A glutamine on a β-strand lay at the heart of this site, with glutamates nearby and a stretch rich in nonpolar residues just before it in the chain. The target was trigger factor from Pseudomonadota, possibly a single domain of it, and the binder was an antibody Fv. All structures and outcomes described here came from prediction, not measurement, and real binding may differ.

Target sequence: MNAQHPVPPARKLADFEGHWSLTRDIVHENGPPAFFEGEAHWTPQGDNLAYLEAGLLTVKGLAPIQGERRYLWGPDLTVYFEDGRVFHHVPARGGPVSHWCDPDQYDGRYDFTHWPSFEVEWQVSGPRKAYRMTSTYRRV

Starting binder: VH: QVQLQQSGAELVRPGASVTLSCKASGYTFTAYLMHWVKQTPVHGLEWIGTIAPKNGEAAYNQKFKGKAILTAGKSSSTAYMELRSLTSEDSAVYYCTGWFIFGDYWGQGTLVTVSA VL: DVVMTQTPLSLPVSLGDQASISCRSSQSLVFFDGESFLHWYLQKPGQSPNLLIYKATNRSSGVPDRFSGSGSGTDFTLKISRVEAEDLGVYFCSQVLYYPLTFGGGTKLEIK

Predicted complex (target, then binder):
């Protein structure tokens, strides 16, 4: 194999600041597919960026489900839950991440190769849940 | 701070129509659904319908199809409900409410009284 | 339609008592992530309903920890560990997983 893919530039926290459209495909192990559509914002908060996503989750046969998630992103690309616990560390050039949230395992991957568009995938595995999420961010 | 401010009480005659409003502030109006709920002593709380302000699409409880029409003004961040062909059975308190993951917000309610 | 059945319809208590309110749905409210899409509200006299508990077990912001929600699937319970005067009013459960969205008939918490 002779094709080469350039190594993506290292991302900095400031690269994320602003308003993004967000779509997310969700596949449950034993359920119908779900689709999320909404917006994501990284907004200055001290030396950090406050992350907010909001939108609607659609599953055939169900009422639309309002979704919202909040995190804090630090200058070293550490992502925190609102209560200050560490969620994960974003690899500056993309790549794998993981997080153990007893009893669930979160295995993720950041893909910055099409910047400013980027993808984040999570595989969630636990005794009561198993699903894969693929999120696509695009600047608005 | 999230607020839903509803229009004032209405005293209307049978057969007329009325439009109620719900002005939203403190959040991104187009990112969230808006619901309308009727309250009477006899029937308690009844969901009338839901509007998505982003695209104006609405879903209705079958009981209220043809009675209620939901619309939204994106630039004014205001949801509207028209009640048509009013009868005494439409006398109630009507609420707008937004449902968020960490809680919901309700307007203060609008009393509609239908009297000859 | 998902029917929400609350019991009791009236719950007389003395201040400081524990109170327990039941809500049953005619079908499962469990979403594929394992969460139950059942909410609890309190409507105090002359006020709008206020959210107490969302997704069966989660207290809304500012709600005292004497309120707790439990249950999953079709059977749900709201408990108040020590009733205070400010807790009096009508409690409603609601399901938000299926259209039409539906409410329980209410439980009036009142002083003996």
């Amino acid at each position: 194999m002779n094709a080469q893919h350039p190594v993506p530039p290292a991302r900095k926290l400031a690269d994320f600041e602003g308003h993004w459209s967000l779509t997310r495909d969700i596949v449950h192990e034993n359920g119908p597919p779900a689709f999320f559509e909404g917006e994501a914002h990284w907004t200055p908060q001290g030396d950090n960026l406050a992350y907010l996503e909001a939108g609607l989750l659609t599953v055939k046969g169900l009422a639309p489900i309002q979704g919202e998630r909040r995190y804090l992103w630090g200058p070293d690309l550490t992502v925190y839950f609102e209560d200050g616990r560490v969620f994960h560390h974003v690899p500056a050039r993309g790549g794998p991440v993981s997080h153990w949230c007893d009893p669930d395992q979160y295995d993720g991957r950041y893909d910055f190769t099409h910047w400013p568009s980027f993808e984040v995938e999570w595989q969630v595995s636990g005794p009561r849940k198993a699903y894969r999420m693929t999120s696509t961010y695009r600047r608005v | 701070q999230v607020q839903l401010q509803q229009s004032g009480a209405e005293l209307v005659r049978p057969g007329a129509s009325v439009t109620l409003s719900c002005k939203a502030s403190g959040y991104t109006f187009t990112a969230y659904l808006m619901h309308w709920v009727k309250q009477t002593p006899v029937h308690g709380l009844e969901w009338i319908g839901t509007i998505a302000p982003k695209n104006g699409e609405a879903a209705y409880n079958q009981k209220f199809k043809g009675k209620a029409i939901l619309t939204a003004g994106k630039s004014s961040s205001t949801a509207y409900m028209e009640l048509r062909s009013l009868t005494s059975e439409d006398s109630a308190v009507y609420y707008c409410t937004g449902w968020f993951i960490f809680g919901d917000y309700w307007g203060q309610g609008t009393l509609v009284t239908v009297s000859a | 339609d998902v029917v929400m059945t609350q019991t009791p319809l009236s719950l007389p208590v003395s201040l400081g008592d524990q109170a327990s309110i039941s809500c049953r749905s005619s079908q499962s409210l469990v979403f594929f992530d394992g969460e139950s899409f059942l909410h609890w509200y309190l409507q105090k006299p002359g006020q709008s309903p206020n959210l107490l508990i969302y997704k069966a077990t989660n207290r809304s912001s500012g709600v005292p920890d004497r309120f707790s929600g439990s249950g999953s699937g079709t059977d749900f319970t709201l408990k108040i560990s020590r009733v205070e005067a400010e807790d009096l009013g009508v409690y409603f459960c609601s399901q938000v997983l299926y259209y039409p969205l539906t409410f329980g008939g209410g439980t009036k918490l009142e002083i003996k």

Residues are numbered sequentially along each chain. Binder residues are marked heavy or light, and all others belong to the target.

In the starting model, heavy CDR-H1 and CDR-H3 lay against the strand carrying that glutamine, Q66, and its neighbor E68. Light CDR-L1 and CDR-L3 covered the stretch from L57 to I65 and the loop around P32. Each variant was made from the baseline, meaning the best design up to that point.

## Variant 1: heavy Y32K

The heavy Y32K form of the binder was predicted to grip the target less tightly than the baseline, and was dropped. The CDR-H1 tyrosine had rested against A54 and Q66 and hydrogen-bonded to E68. Lysine only grazed these residues and formed no salt bridge with the glutamate. CDR-H3 also rearranged: heavy W99 and heavy F100 gained backbone hydrogen bonds to Q66, and heavy F100 took over contact with E68 from heavy I101 and heavy F102. An opposite charge was apparently a poor substitute for a ring that supplied both a flat surface and a hydroxyl.

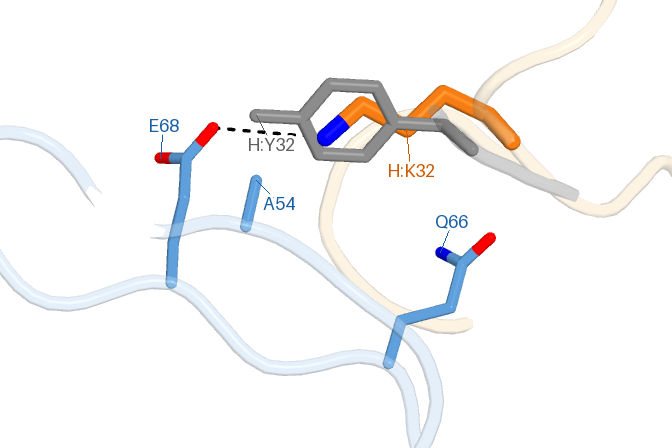
Heavy Y32K beside A54, Q66 and E68, with the old side chain in gray, the new one in orange and the target's residues in blue. Throughout, dashed lines are the polar contacts of just the one model drawn; some don't hold up in repeat predictions, and the text doesn't count them.

## Variant 2: light F31L

With light F31L, predicted binding was about level, and the baseline stayed. The CDR-L1 phenylalanine had spanned L57, V59, L62 and I65, whereas leucine reached only I65. Next door, light F32 left G31 and P32 and settled against I26, A34 and L57. That shift may have made up for the smaller side chain by covering nonpolar surface in another way.

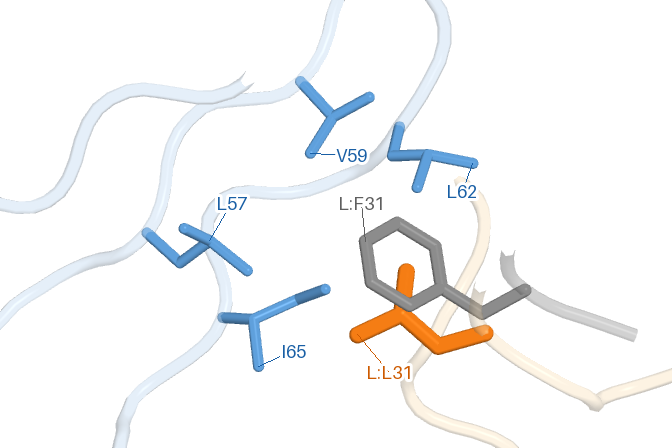
Light F31L with L57, V59, L62 and I65.

## Variant 3: light Y99S

The verdict on light Y99S was a greatly impaired binder in the prediction, and it was discarded. The CDR-L3 tyrosine had lain against A63 and P64. With serine, the model could not place the binder reliably, so there were no new contacts to interpret. Aromatic rings stack well against proline, and losing that surface was a plausible cause.

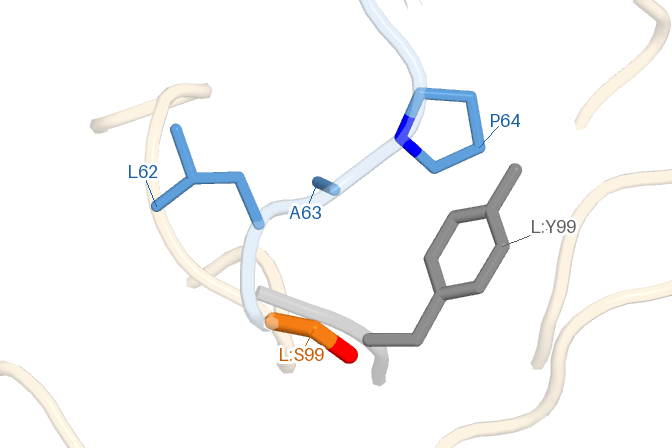
Light Y99S with L62, A63 and P64.

## Variant 4: heavy L33K

The heavy L33K form was expected to hold the target far less tightly, and was not kept. This CDR-H1 leucine had nestled against L56 while making a backbone hydrogen bond to Q66. The lysine variant yielded no trustworthy model of the complex. A charge beside a target leucine would probably have had to shed water without finding a partner.

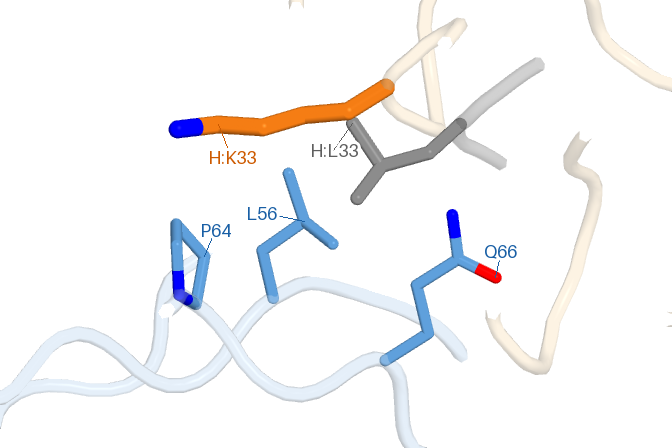
Heavy L33K with L56, P64 and Q66.

## Variant 5: heavy I101Y

Heavy I101Y left computed binding roughly flat, and the baseline was retained. In CDR-H3, the isoleucine had run along Q66, G67 and E68, but tyrosine found no lasting contact. Heavy F100 moved onto the same stretch, while heavy F102 lost touch with E68. The loop seemed able to cover this strand with more than one of its residues.

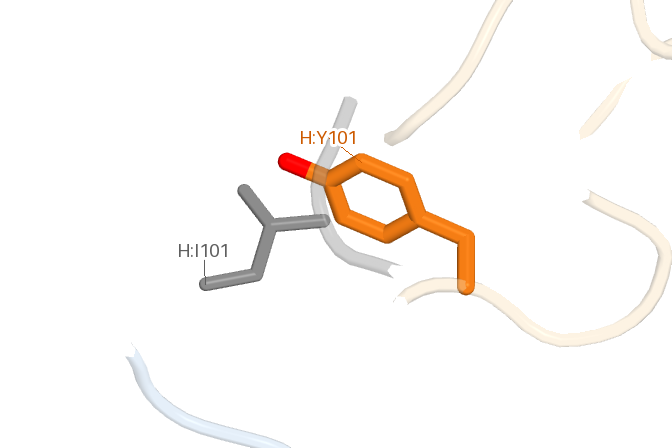
Heavy I101Y, with the old binder laid onto the new pose and no target residue near enough to be drawn.

## Variant 6: heavy A31L

Heavy A31L was judged an improved binder in the model and became the baseline. The CDR-H1 alanine had contributed only a backbone hydrogen bond to Q66. Leucine preserved that bond and added side-chain contact with E39 and A54. Heavy F102 slipped away from E68, but the newly covered surface presumably outweighed the loss. A small residue already held in place by a backbone bond can be a useful place to add bulk.

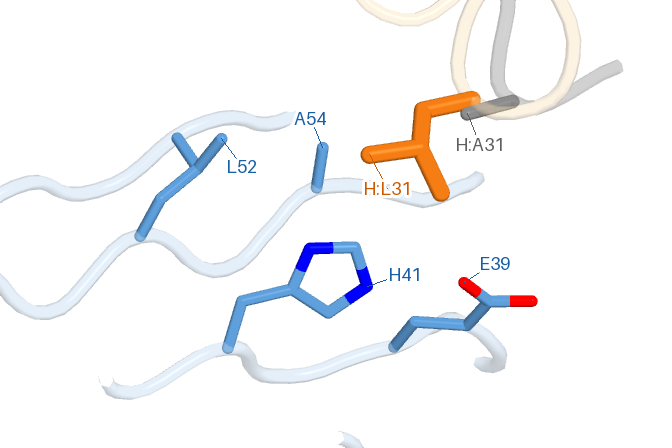
Heavy A31L with E39, H41, L52 and A54.

## Variant 7: light F32D

The light F32D form was predicted to grip far more weakly, and was set aside. The CDR-L1 phenylalanine had leaned on the target loop at G31 and P32, whereas aspartate merely brushed P32. Glycine and proline offer a surface that a ring can cover, but no positive charge to answer a carboxylate. Both the lost surface and the added charge probably contributed.

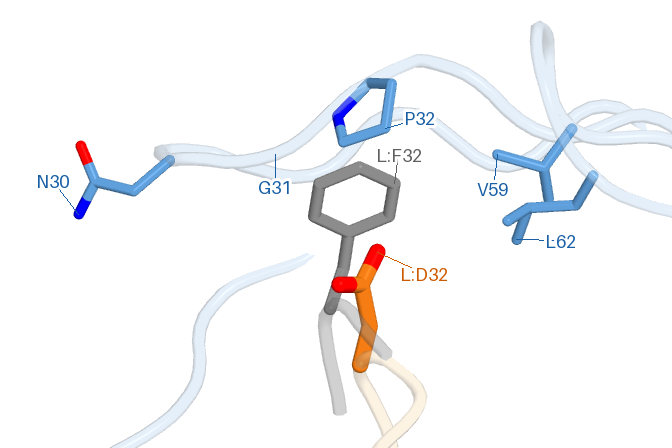
Light F32D with N30, G31, P32, V59 and L62.

## Variant 8: heavy T30K, A52N and I101S

With heavy T30K, heavy A52N and heavy I101S together, predicted binding rose, and all three were carried forward. In CDR-H1, the threonine had made no steady contact, and lysine formed a salt bridge with E39. In CDR-H2, asparagine came just within reach of L56, where alanine had held no lasting contact. In CDR-H3, serine only skimmed E68, against which isoleucine had rested. The salt bridge was the most visible gain, but the credit could not be divided among edits made together.

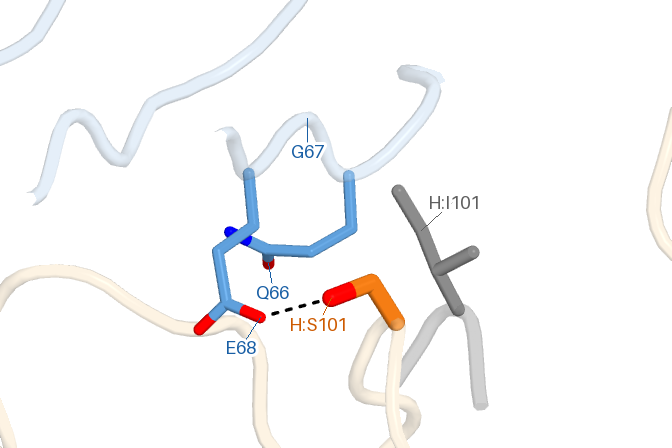
Heavy I101S with Q66, G67 and E68.

## Variant 9: heavy L33F, light F37W and light Y99P

Heavy L33F, light F37W and light Y99P gave a binder modelled as severely impaired, and none was kept. Heavy F33 retained the L56 contact and the backbone bond to Q66, and also pressed against Q66. Light W37 in CDR-L1 met I65 as the phenylalanine had. Light P99 touched L62 and A63 in place of A63 and P64, and heavy S101 gained a backbone hydrogen bond to E68.

These contacts did little to explain so large a fall. Losing the ring beside P64 would fit the earlier serine result, but crowding by the larger aromatics was also possible.

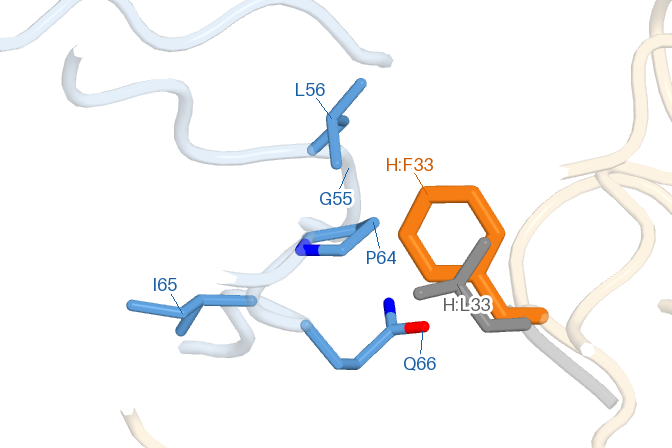
Heavy L33F with G55, L56, P64, I65 and Q66.

## Variant 10: heavy K30N, Y32Q and K54A

The form carrying heavy K30N, heavy Y32Q and heavy K54A was expected to grip much less tightly, and was rejected. Heavy K30 and heavy K54, the latter in CDR-H2, had each formed a salt bridge with E39, and neither replacement held a contact. Heavy Q32 hydrogen-bonded to Q66 but gave up the tyrosine's fit against A54, Q66 and E68, along with its bond to E68. Heavy L31 lost its backbone bond to Q66, although heavy L33 gained contact there. Charge pairing and ring contact vanished together, so either or both could have been responsible.

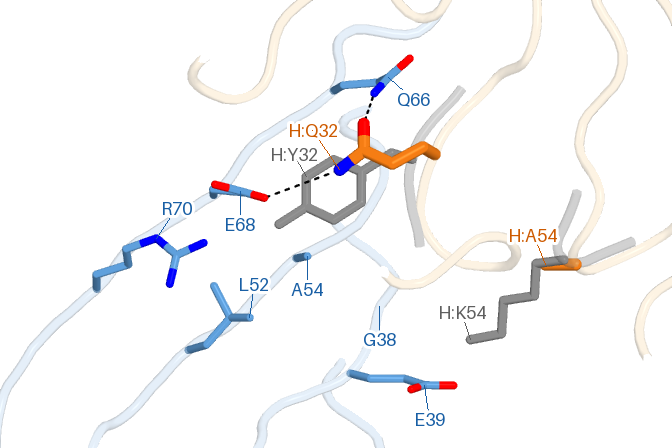
Heavy Y32Q and heavy K54A with target residues including E39, A54, Q66 and E68.

## Variant 11: heavy F102K

Heavy F102K moved computed binding up, and this variant became the baseline. The CDR-H3 phenylalanine had been making only glancing contact with E68 and R70. Lysine reached E82, on a target loop, and formed a salt bridge, which probably explained the gain. Unlike the lysine at heavy position 32, this one replaced a ring that was doing little, and it found a charged partner.

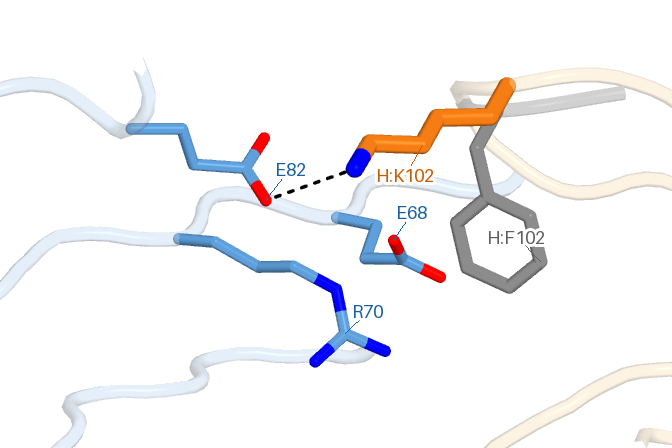
Heavy F102K with E68, R70 and E82.

## Variant 12: heavy F100L

Heavy F100L was rated an equivalent binder in the prediction, so the phenylalanine stayed. Both side chains sat at the fringe of E68. Elsewhere in CDR-H3, heavy W99 gained contact with Q66 and heavy S101 made a backbone hydrogen bond to E68, without a clear net benefit. In this pose the position did not appear to need a ring.

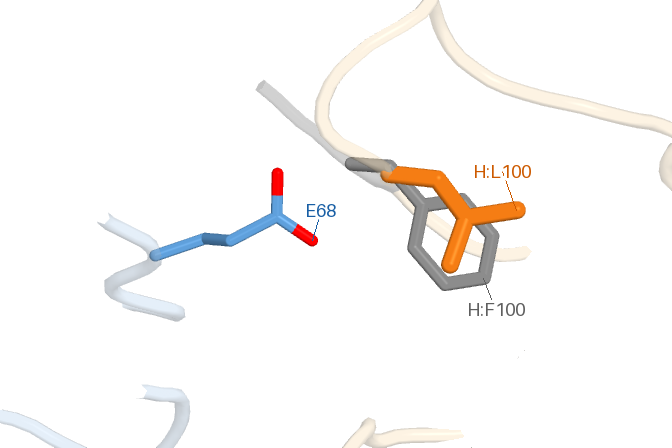
Heavy F100L with E68.

## Variant 13: heavy K30T, light L97F and light Y99L

The form with heavy K30T, light L97F and light Y99L was predicted to hold less tightly, and was dropped. Restoring the threonine removed a salt bridge to E39. In CDR-L3, light F97 behaved like the leucine, touching L62 and keeping the hydrogen bond between its backbone and that of A63. Light L99 retained A63 but lost P64. The missing salt bridge and proline contact were the likeliest causes, though neither was isolated.

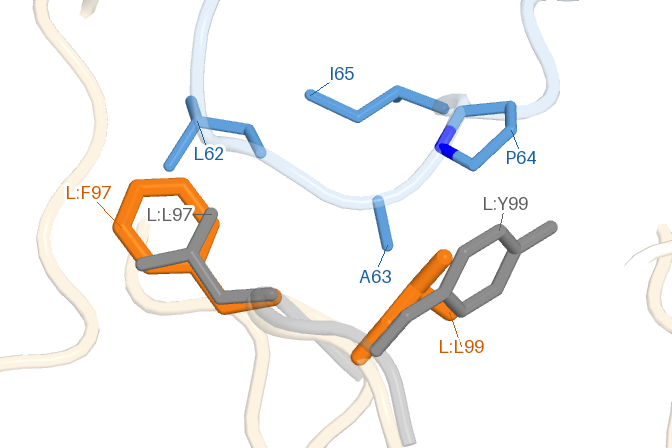
Light L97F and light Y99L with L62, A63, P64 and I65.

## Variant 14: heavy Y32N

With heavy Y32N, modelled binding fell sharply, and the tyrosine was retained. Asparagine hydrogen-bonded to Q66 but did not replace the ring's contact with A54, Q66 and E68 or its bond to E68. The disturbance spread: heavy L31 lost both A54 and its backbone bond to Q66, and heavy K102 lost its salt bridge to E82, while heavy L33 gained contact with Q66. Taken with the lysine and glutamine variants, this suggested that the tyrosine helped position the surrounding loops.

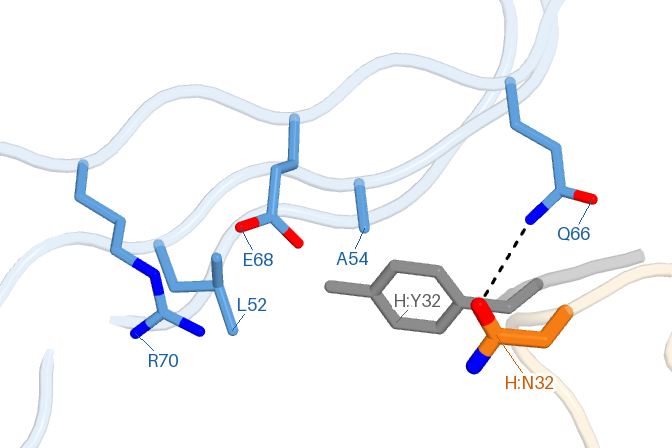
Heavy Y32N with L52, A54, Q66, E68 and R70.

## Variant 15: heavy L31N, light F31L and light L97Y

The predicted verdict on heavy L31N, light F31L and light L97Y was a heavily impaired binder, and the baseline stood. Heavy N31 kept the backbone bond to Q66 but traded the leucine's fit against E39 and A54 for a hydrogen bond to E39. Light L31 touched only L62, losing L57, V59 and I65. Light Y97 kept its backbone bond to A63 but shifted from L62 to I65.

Light F31L had been tolerated alone, though on an earlier baseline and with help from its neighbor's shift. Here both chains gave up nonpolar contact at once, which may have been too much to absorb.

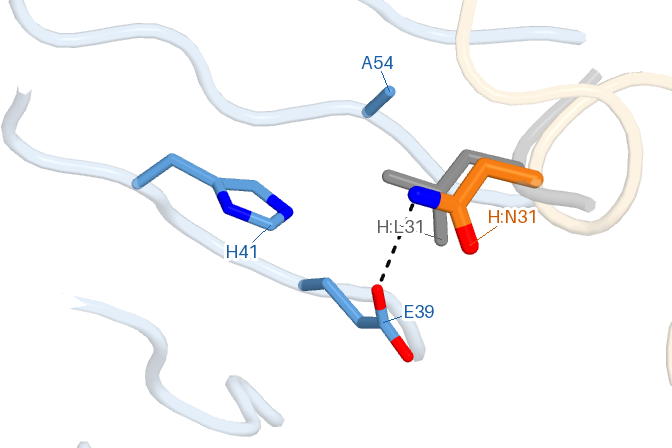
Heavy L31N with E39, H41 and A54.

## Variant 16: light L101G

The light L101G form was expected to grip about as tightly as the baseline, and was not adopted. This CDR-L3 leucine had only brushed A63, and glycine made no steady contact. The side chain apparently added little to the interface.

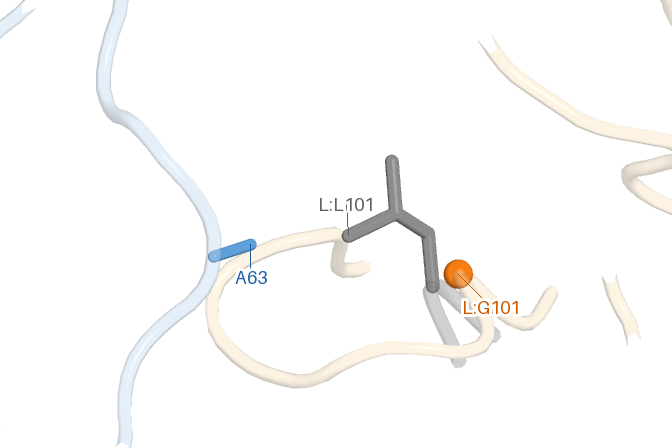
Light L101G with A63.

## The best design and what the target favored

The best design was variant 11, which carried heavy T30K, A31L, A52N, I101S and F102K with an unchanged light chain. It was predicted to bind far better than the start, and its interface was modelled with confidence.

Final binder: VH: QVQLQQSGAELVRPGASVTLSCKASGYTFKLYLMHWVKQTPVHGLEWIGTINPKNGEAAYNQKFKGKAILTAGKSSSTAYMELRSLTSEDSAVYYCTGWFSKGDYWGQGTLVTVSA VL: DVVMTQTPLSLPVSLGDQASISCRSSQSLVFFDGESFLHWYLQKPGQSPNLLIYKATNRSSGVPDRFSGSGSGTDFTLKISRVEAEDLGVYFCSQVLYYPLTFGGGTKLEIK

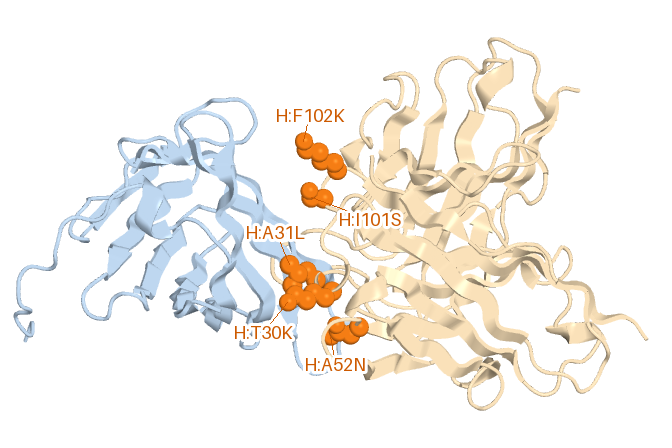
The whole final complex, with the target in pale blue, the binder in pale orange and side chains that differ from the start as orange spheres.

On the strands, the predictions favored a close-fitting CDR-H1: leucine at heavy 31 against E39 and A54, tyrosine at heavy 32 bonded to E68, and leucine at heavy 33 against L56, with both leucines making backbone bonds to Q66. Around that core, they favored lysines able to reach glutamates, at heavy 102 for E82 and, on less direct evidence, at heavy 30 for E39. Heavy 100, heavy 101 and light 101 appeared more tolerant.

On the nonpolar side, the predictions favored rings at light 32 over G31 and P32 and at light 99 over A63 and P64. Light F31, F37, L97 and Y98 covered the patch of L57, V59, L62 and I65, with light L97 also bonded to the backbone of A63, although their individual needs were less well established. The changes to avoid, according to the models, were charges at heavy 32, heavy 33 or light 32, and small polar side chains in place of well-seated rings, even when they offered a new hydrogen bond.